# Designing a minibinder against a bacterial cupin domain

How do you grip a protein surface that mixes greasy side chains with charges and exposed backbone? That is the problem posed by this site on a bacterial cupin type-2 domain-containing protein. Leucines and alanines sit among arginines, lysine and glutamate, and a binder that covers the former has to accommodate the latter.

Every structure and binding effect here is a computational call from a model's view of the interface, with nothing measured.

The target: MPDDSANALRGGATPRPLGTPFNLSEVVVGLQRDGNACLFPNAPGPPVRIAGLTVGAPLMTRPAPHAGEMHPDGDELLFVVSGRVAVLLEEPGSHRALELRPGQALVVPRGVWHRVLPKEPSQLVHITPGPGGEHRPLPGAA

The starting 82-residue binder: DEEIVAPQRSREGVLDFLRVLFPDLAEVAERIYERAAEEGREARASDFAEEAKALLPFGDEVIERIERLPDGGYLLRLRFRR

This is the structural model for those sequences.
Amino acid sequence: MPDDSANALRGGATPRPLGTPFNLSEVVVGLQRDGNACLFPNAPGPPVRIAGLTVGAPLMTRPAPHAGEMHPDGDELLFVVSGRVAVLLEEPGSHRALELRPGQALVVPRGVWHRVLPKEPSQLVHITPGPGGEHRPLPGAA
Amino acid sequence: DEEIVAPQRSREGVLDFLRVLFPDLAEVAERIYERAAEEGREARASDFAEEAKALLPFGDEVIERIERLPDGGYLLRLRFRR
């Protein structure tokens, strides 16, 4: 895998040429604080986290393999391209469930634990702050 | 299986939460609360267990427990197939 100085500054496993279209379901885009973008494959495993924003649009048929997540570094934007999802927000004293349909968006506030549950096969864009982030294990996995 | 544990501030909060996730169970819960009110009593955990079985005979989605909290709120516990 080639790794030159431009790619090292941007990070990622396999660089792709900028200015070439791609399917956002296949990559995660890192938007660094210095304005540079870097591309990572959308592959199974730990989520990509950078000092900046990550953008992806996975096709979801099941909830992610965790019991919730939280982003300490900023607000997260969620946007539904297709399908239908429920978002569970763990607000103090009263958890909320919200449904998002295509064209709708939700800002998940900094520090709020949440889960995304697809009610059918769905494509969801996320714009997620980093580099921090936490997941809870699924019950019985701990 | 999935488990969701969700505090709610009110009975209406419980229903709103269920309406998003499991509309059929929300309708069951509504009927249970309505029946208990007509009988001049509080709804009981056994009310939910009996009605949920009738609606979900294969057990994919279950209201496991609704607990009253000391502050007057509720704790909703759901178990369902992932």
């Amino acid at each position: 895998m080639p790794d030159d100085s431009a790619n090292a500054l941007r990070g990622g496993a396999t660089p792709r040429p900028l200015g070439t279209p791609f399917n956002l379901s296949e990559v995660v885009v890192g938007l660094q604080r210095d304005g540079n973008a870097c591309l990572f494959p959308n592959a199974p495993g730990p989520p990509v986290r950078i000092a900046g924003l990550t953008v992806g649009a996975p096709l979801m048929t099941r909830p992610a393999p965790h019991a919730g997540e939280m982003h300490p570094d900023g607000d997260e934007l969620l946007f539904v391209v297709s399908g239908r999802v429920a978002v569970l927000l763990e607000e103090p004293g009263s958890h909320r469930a919200l449904e998002l349909r295509p064209g709708q968006a939700l800002v998940v506030p900094r520090g709020v634990w949440h889960r995304v549950l697809p009610k059918e096969p769905s494509q969801l864009v996320h714009i997620t702050p980093g580099p921090g982030g936490e997941h809870r294990p699924l019950p019985g996995a701990a | 299986d999935e488990e969701i544990v969700a505090p709610q501030r009110s009975r209406e909060g419980v229903l709103d939460f269920l309406r998003v996730l499991f509309p059929d169970l929300a309708e069951v819960a509504e009927r249970i609360y309505e029946r208990a009110a007509e009988e001049g009593r509080e709804a009981r955990a056994s009310d939910f267990a009996e009605e949920a079985k009738a609606l979900l005979p294969f057990g994919d989605e279950v209201i496991e427990r609704i607990e009253r909290l000391p502050d007057g709120g509720y704790l909703l516990r759901l178990r369902f197939r992932r």

At the start, the binder's first strand runs past target R115, L88 and H95, while its first helix lays F17 and V20 on the stretch from target H95 to E99. A script picks the changes, all in the binder, and each mutant is built from and compared with the best design so far, the current lead.

## E2M, G13D, A54S and R81E

Binder E2, in the first strand, forms a salt bridge with target R115. G13, A54 and R81 have no steady contact with the target. What these changes do, basically, is boost predicted binding, and the mutant becomes the current lead.

M2 trades the salt bridge for packing on target P63, while D13 rests against target S94 and hydrogen-bonds to it. Binder R9 gains a backbone hydrogen bond to S94 as V5 loses one to target H95. S54 and E81 make no lasting contact. Nonpolar packing and a better-held loop plausibly help, though no change is isolated.

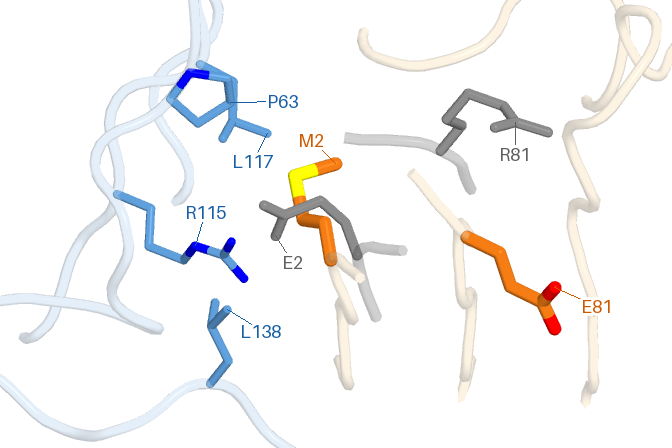
E2M and R81E, with old side chains in gray, new ones in orange, and target P63, R115, L117 and L138 in blue. These views use one predicted model apiece and draw its polar contacts as dashes; the text follows the consensus of the predictions, so the two can differ.

## L25I, L56A and E64F

These binder positions lie in a loop, the third helix and the second strand, none steadily touching the target. When you put the three changes into the binder, predicted affinity falls sharply.

A56 only grazes target K119. Binder Q8 and F58 pick up contacts with target S94 and T61, while L21 leaves target L88. Altered packing within the binder may be shifting its face.

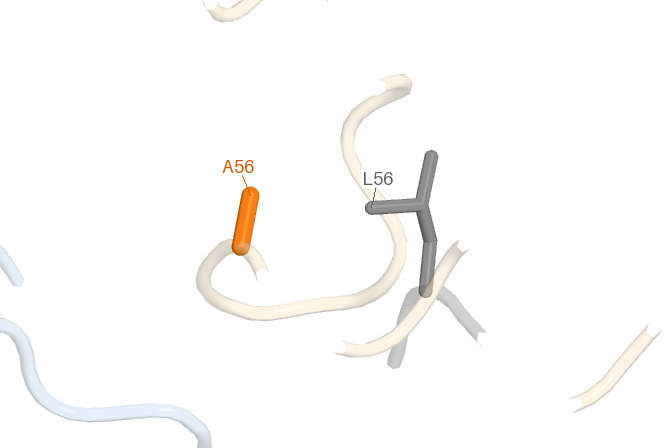
L56A, with the old binder laid onto the new pose and no target residue close enough to draw.

## I4D, A6R, R9N and F17Y

Binder I4 rests on target L88, A6 on H95, and R9 on G93 and S94. F17 covers target L88, H95, R96 and A97. My guess from the prediction is that this set weakens binding greatly.

The model cannot place the mutant with confidence. A charge at position 4 and a hydroxyl at 17 would both bring polar groups toward a leucine, probably at a cost in shed water.

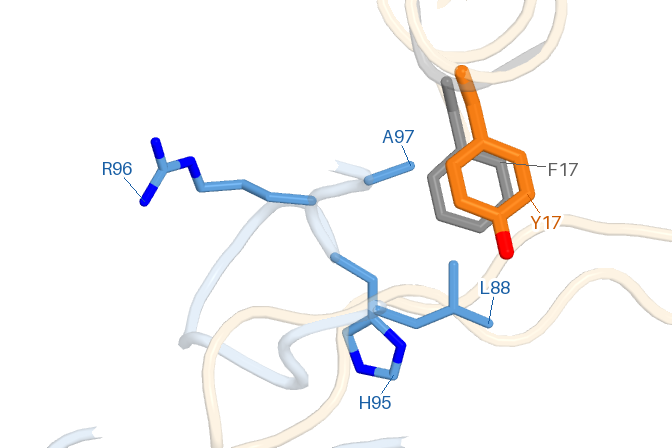
F17Y on the lead's pose, with target L88, H95, R96 and A97.

## Q8L, V20I and L21Y

Binder Q8 hydrogen-bonds to the backbone of target H95. V20 lies against target A97, L98 and E99, and L21 against L88. Against the target, these changes make for a much worse predicted binder.

No reliable pose emerges. Leucine cannot supply Q8's side-chain hydrogen bond, and the larger residues may crowd the helix.

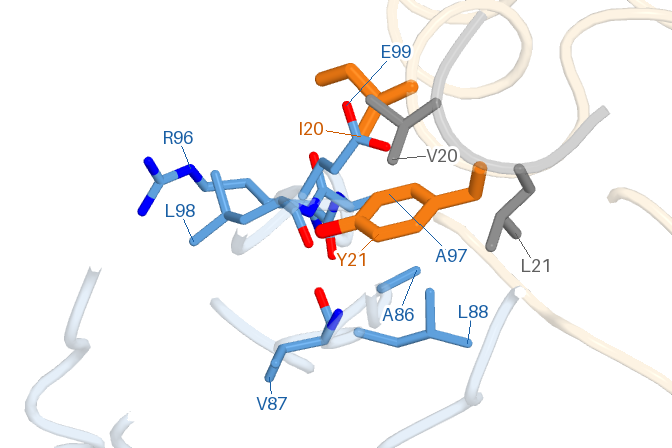
L21Y and V20I on the lead's pose, with target residues including L88, A97, L98 and E99.

## E27D, E51L and E64V

These three binder glutamates, in the second helix, third helix and second strand, have no steady target partner. Per the model, replacing them probably enhances recognition of the target. This mutant is the new lead.

The new residues also stay off the target, so contacts do not explain the gain. Leucine suits helices and valine suits strands, which might steady the fold.

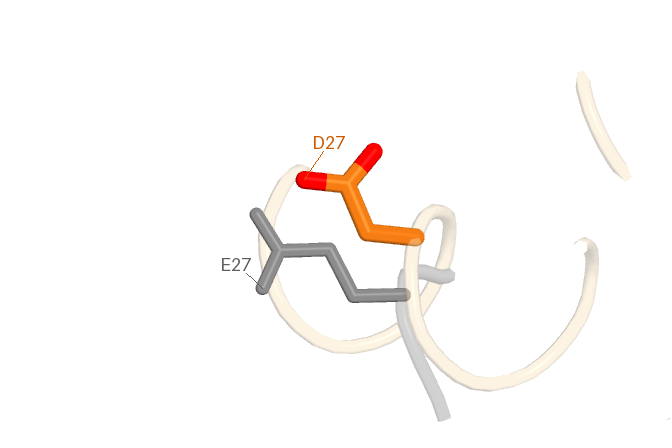
E27D, with no target residue near enough to show.

## S10E, F17M and F58W

Binder S10 has no regular partner, F17 covers the patch around target L88, and F58 sits against target R62 and P63. The target is predicted to associate far less readily with this mutant than with the lead.

The pose becomes uncertain. Flexible methionine may be a poor substitute for a flat ring, or tryptophan may be too large for the space beside P63.

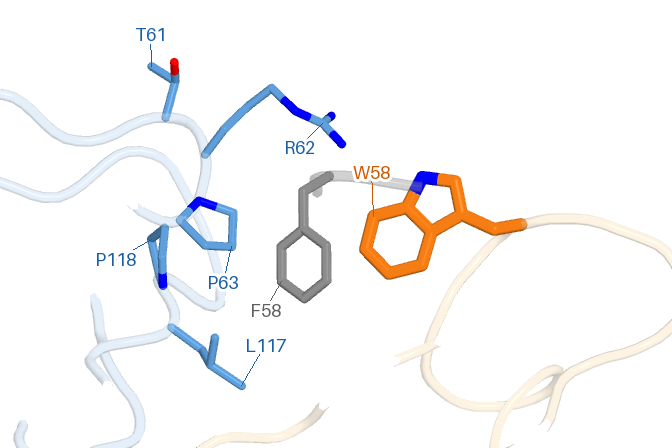
F58W on the lead's pose, with target T61, R62, P63, L117 and P118.

## P23D, K53G and L69D

Binder P23 is in a loop, K53 in the third helix and L69 in the second strand, all without steady target contacts. What this trio does, basically, is cut predicted binding drastically.

There is no trustworthy pose to inspect. Glycine tends to destabilize helices, making K53G one possible cause.

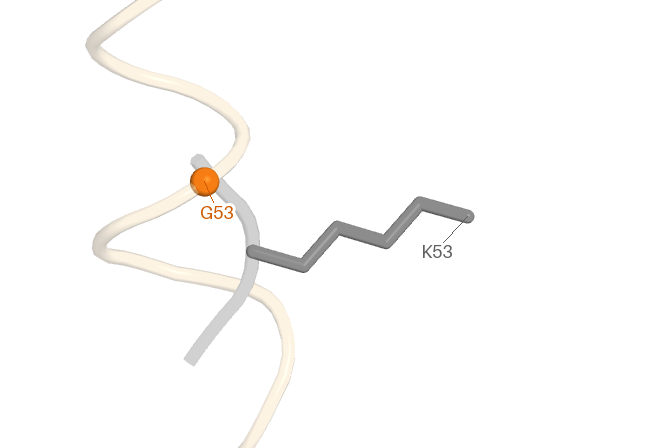
K53G on the lead's pose, with no target residue in drawing range.

## I4V, V5I, P7W and Q8R

In the binder's first strand, I4 touches target L88 and V5 brushes H95. P7 pairs backbone to backbone with target H95, and Q8 contacts both S94 and H95. When you put these changes in, modelled affinity drops steeply.

The model finds no convincing arrangement. The first two swaps are conservative, so I suspect the bulky tryptophan and arginine of disturbing the close approach to H95.

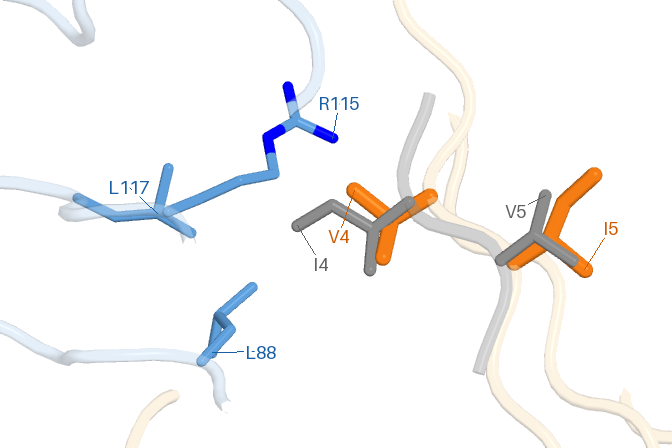
I4V and V5I on the lead's pose, with target L88, R115 and L117.

## V5N, Q8E and D13Q

Binder V5 skims target H95, Q8 hydrogen-bonds to its backbone, and D13 bonds to target S94. My guess, going by the model, is that these changes weaken binding badly.

No dependable pose results. Glutamate keeps glutamine's shape but cannot normally donate a hydrogen bond, and Q13 may overshoot the serine that D13 reaches.

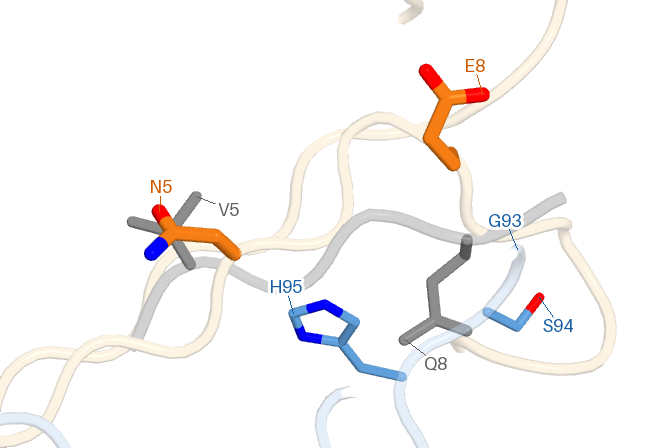
Q8E and V5N on the lead's pose, with target G93, S94 and H95.

## P7T, R9S, F17Y and V20Y

Binder P7 and R9 hold the loop from target G93 to H95, and F17 and V20 cover the adjoining strand. Against the target, this combination makes for a far poorer binder in the prediction.

Its placement is unresolved. A tyrosine may not fit where valine nestles, and F17Y again adds a hydroxyl near target L88, but the effects cannot be separated.

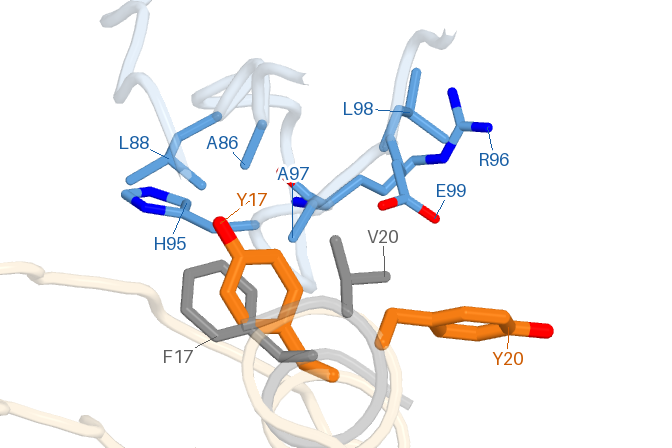
V20Y and F17Y on the lead's pose, with target residues including L88, H95, A97 and E99.

## P23D, R31E and L69D

Binder P23, R31 in the second helix, and L69 all lack steady target contacts. Per the model, these changes probably impair recognition severely.

D23 forms salt bridges with target R84 and K119, though it also approaches the negative E99. Binder Q8 stops packing on target S94, and L21 leaves L88. The other new residues stay off the target, and the contacts offer no clear cause for so large a drop.

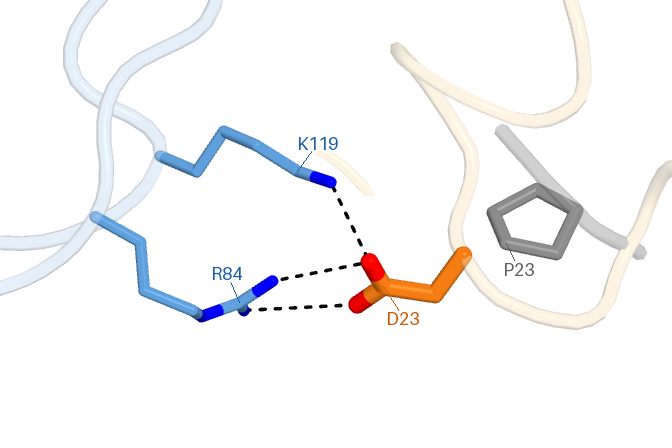
P23D with target R84 and K119.

## Q8M, R9W and P57D

Binder Q8 and R9 contact the loop from target G93 to H95, and P57 leans on target K119. This mutant is expected to associate much less readily than the lead.

The model settles on no clear pose. Methionine gives up Q8's amide, tryptophan may crowd the loop, and aspartate removes proline's nonpolar ring.

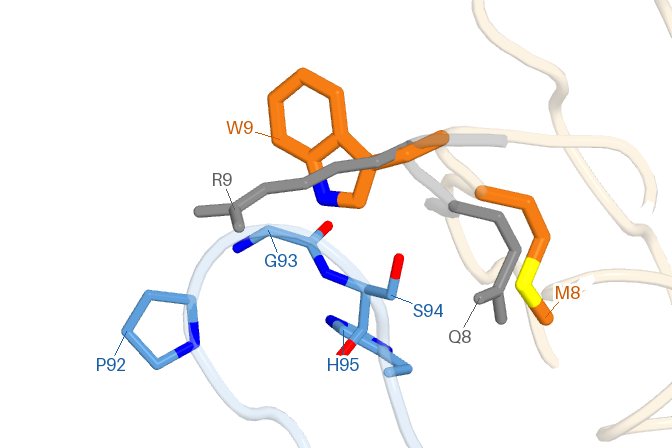
R9W and Q8M on the lead's pose, with target P92, G93, S94 and H95.

## P23D, L25N and L78M

Binder P23 and L25 share a loop, and L78 lies in the third strand. None steadily touches the target. What these changes do, basically, is improve computed binding, and this mutant takes over as lead.

D23 again bridges target R84 and K119 near E99, and binder F58 gains packing on target P118. N25 and M78 stay off the target. The same Q8 and L21 contacts vanish as in mutant P23D, R31E, L69D, so those losses alone are unlikely to explain that drop. The salt bridges plausibly help, but their payoff seems to depend on the accompanying changes.

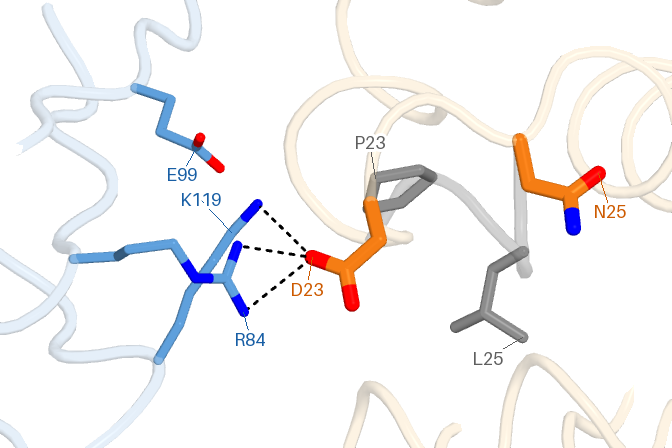
P23D and L25N, with the old binder laid onto the new pose, and target R84, E99 and K119.

## I4Y, P7Y, D13Q and D23Y

Binder I4 and P7 rest on target L88 and H95. D13 bonds to target S94, and D23 pairs with R84 and K119. When you put these changes into the binder, expected affinity plunges.

No credible pose remains. Both aspartates lose their charge and three large rings arrive, so lost polar contacts and crowding could each contribute.

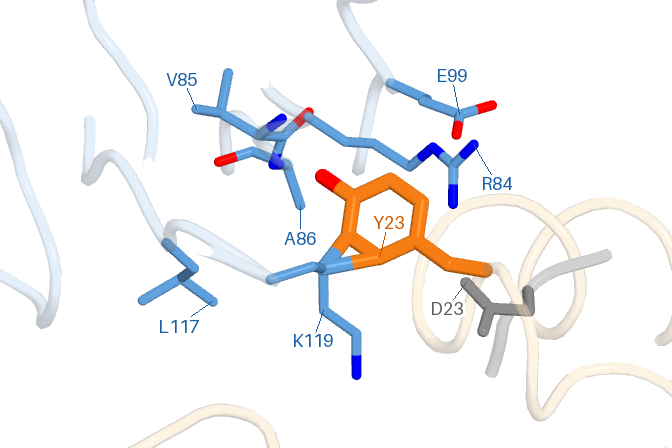
D23Y with target residues including R84, E99 and K119.

## M2S, F17I and R82Q

Binder M2 lies on target P63 and L117, F17 covers the L88 patch, and R82 sits near the like-charged target R62. My guess from the modelling is that this set weakens binding substantially.

The pose is indeterminate. Any relief from removing the charge repulsion is probably outweighed by shrinking two nonpolar contacts.

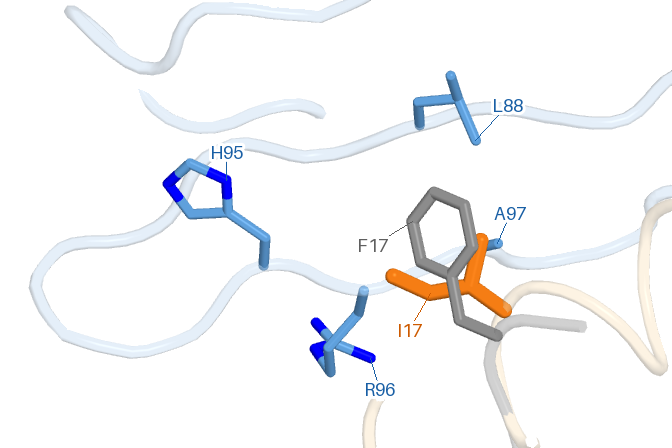
F17I with target L88, H95, R96 and A97.

## S10N, R41E and L69D

Binder S10 and R41, both in loops, have no steady target partner, nor does L69. Against the target, these changes make for a worse predicted binder, though the decline is not drastic.

The replacements gain no contacts, leaving the result unexplained at the interface.

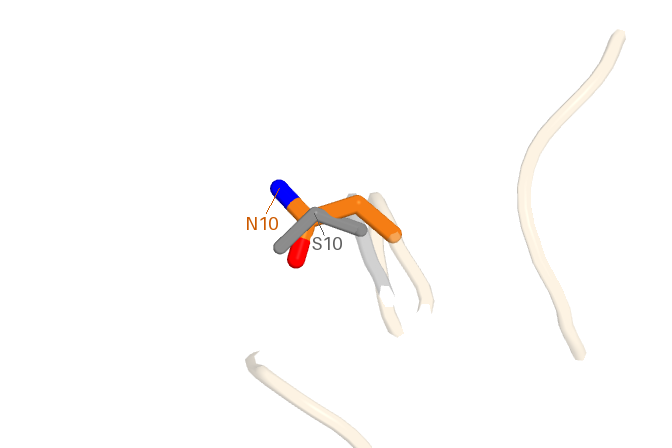
S10N, with no target residue close enough to appear.

## R31E, A45R and L69D

Binder R31, L69 and the loop residue A45 make no lasting target contacts. Per the model, these changes probably leave recognition about intact, and the lead stays as it is.

The new side chains also remain off the target. R31E and L69D are thus tolerated in this setting, a caution against blaming either alone for earlier losses.

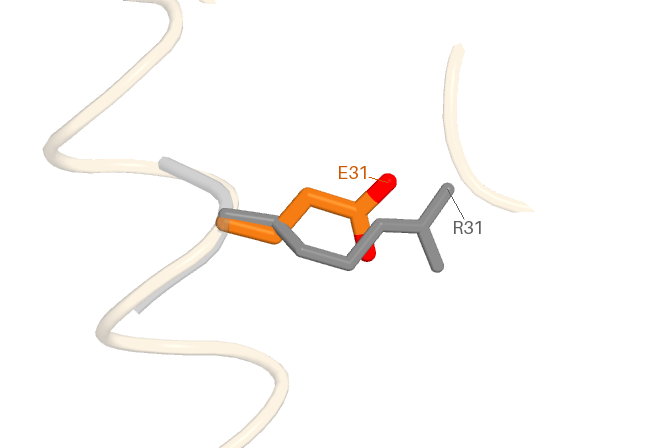
R31E, with no target residue near enough to draw.

## D13G, D23P and D27E

These changes restore three starting residues. Binder D13 bonds to target S94, D23 bridges target R84 and K119, and D27 has no steady partner. The mutant is predicted to associate far less readily than the lead.

G13 and P23 keep none of those contacts, and binder R9 swaps its backbone hydrogen bond to S94 for simple packing. This suggests that at least one of the two interface aspartates matters, although D27E comes along too.

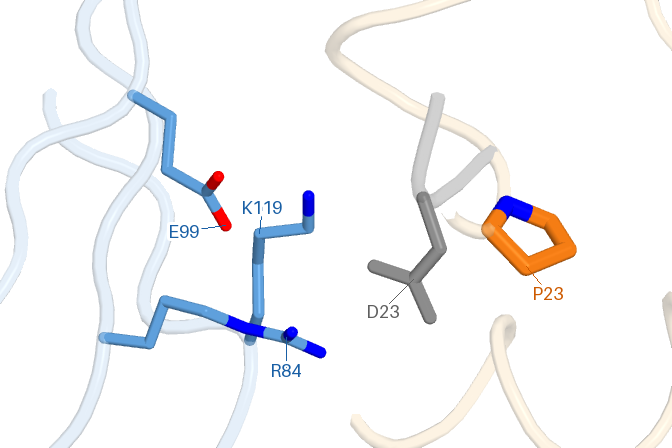
D23P with target R84, E99 and K119.

## E3Q, Q8K and R9S

Binder E3 makes a backbone hydrogen bond to target R115, Q8 bonds to the backbone of H95, and R9 contacts G93 and S94. What these changes do, basically, is reduce predicted binding heavily.

The model cannot position this mutant reliably. Lysine may not reproduce glutamine's bonding geometry, and serine offers G93 less surface than arginine does.

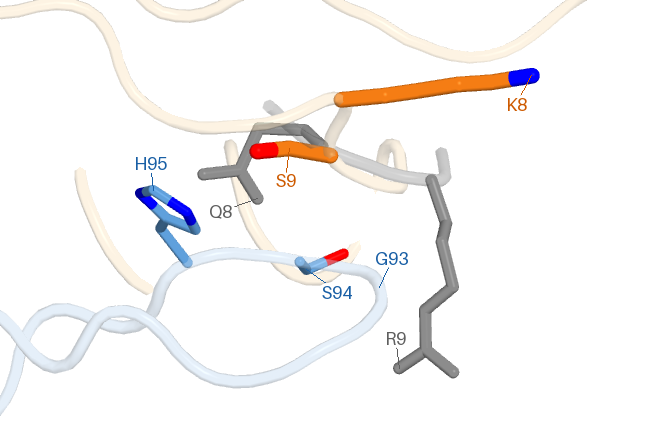
Q8K and R9S on the lead's pose, with target G93, S94 and H95.

## The final design

The best design is the lead produced by P23D, L25N and L78M. It also carries E2M, G13D, A54S, R81E, E27D, E51L and E64V. It is predicted to bind far better than the start, with a confidently modelled interface.

Its sequence: DMEIVAPQRSREDVLDFLRVLFDDNADVAERIYERAAEEGREARASDFAELAKSLLPFGDEVIVRIERLPDGGYLLRMRFER

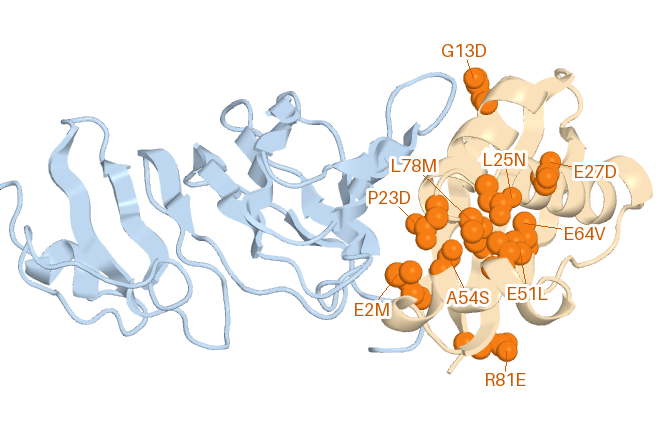
The final complex, with the target pale blue, the binder pale orange, and side chains that differ from the start as orange spheres.

## What this target wants

The predictions favor nonpolar side chains that fit closely: binder M2 on target P63 and L117, I4 on L88, F17 across L88 and H95 to A97, and V20 along A97 to E99. Binder P57 and F58 add packing around target K119.

They also favor a precise polar fit. Binder P7, Q8 and R9 hydrogen-bond along target S94 and H95, with a short acidic residue at position 13 reaching S94. Another aspartate at 23 meets target R84 and K119, though it does not guarantee a gain.

The models argue against adding bulk at binder positions 7 to 9 or 20, putting charge at 4, or replacing Q8 or F17. Every mutant altering either of those last two fares far worse, always alongside other changes. Positions away from the target deserve care as well, since changes there can move predicted binding in either direction.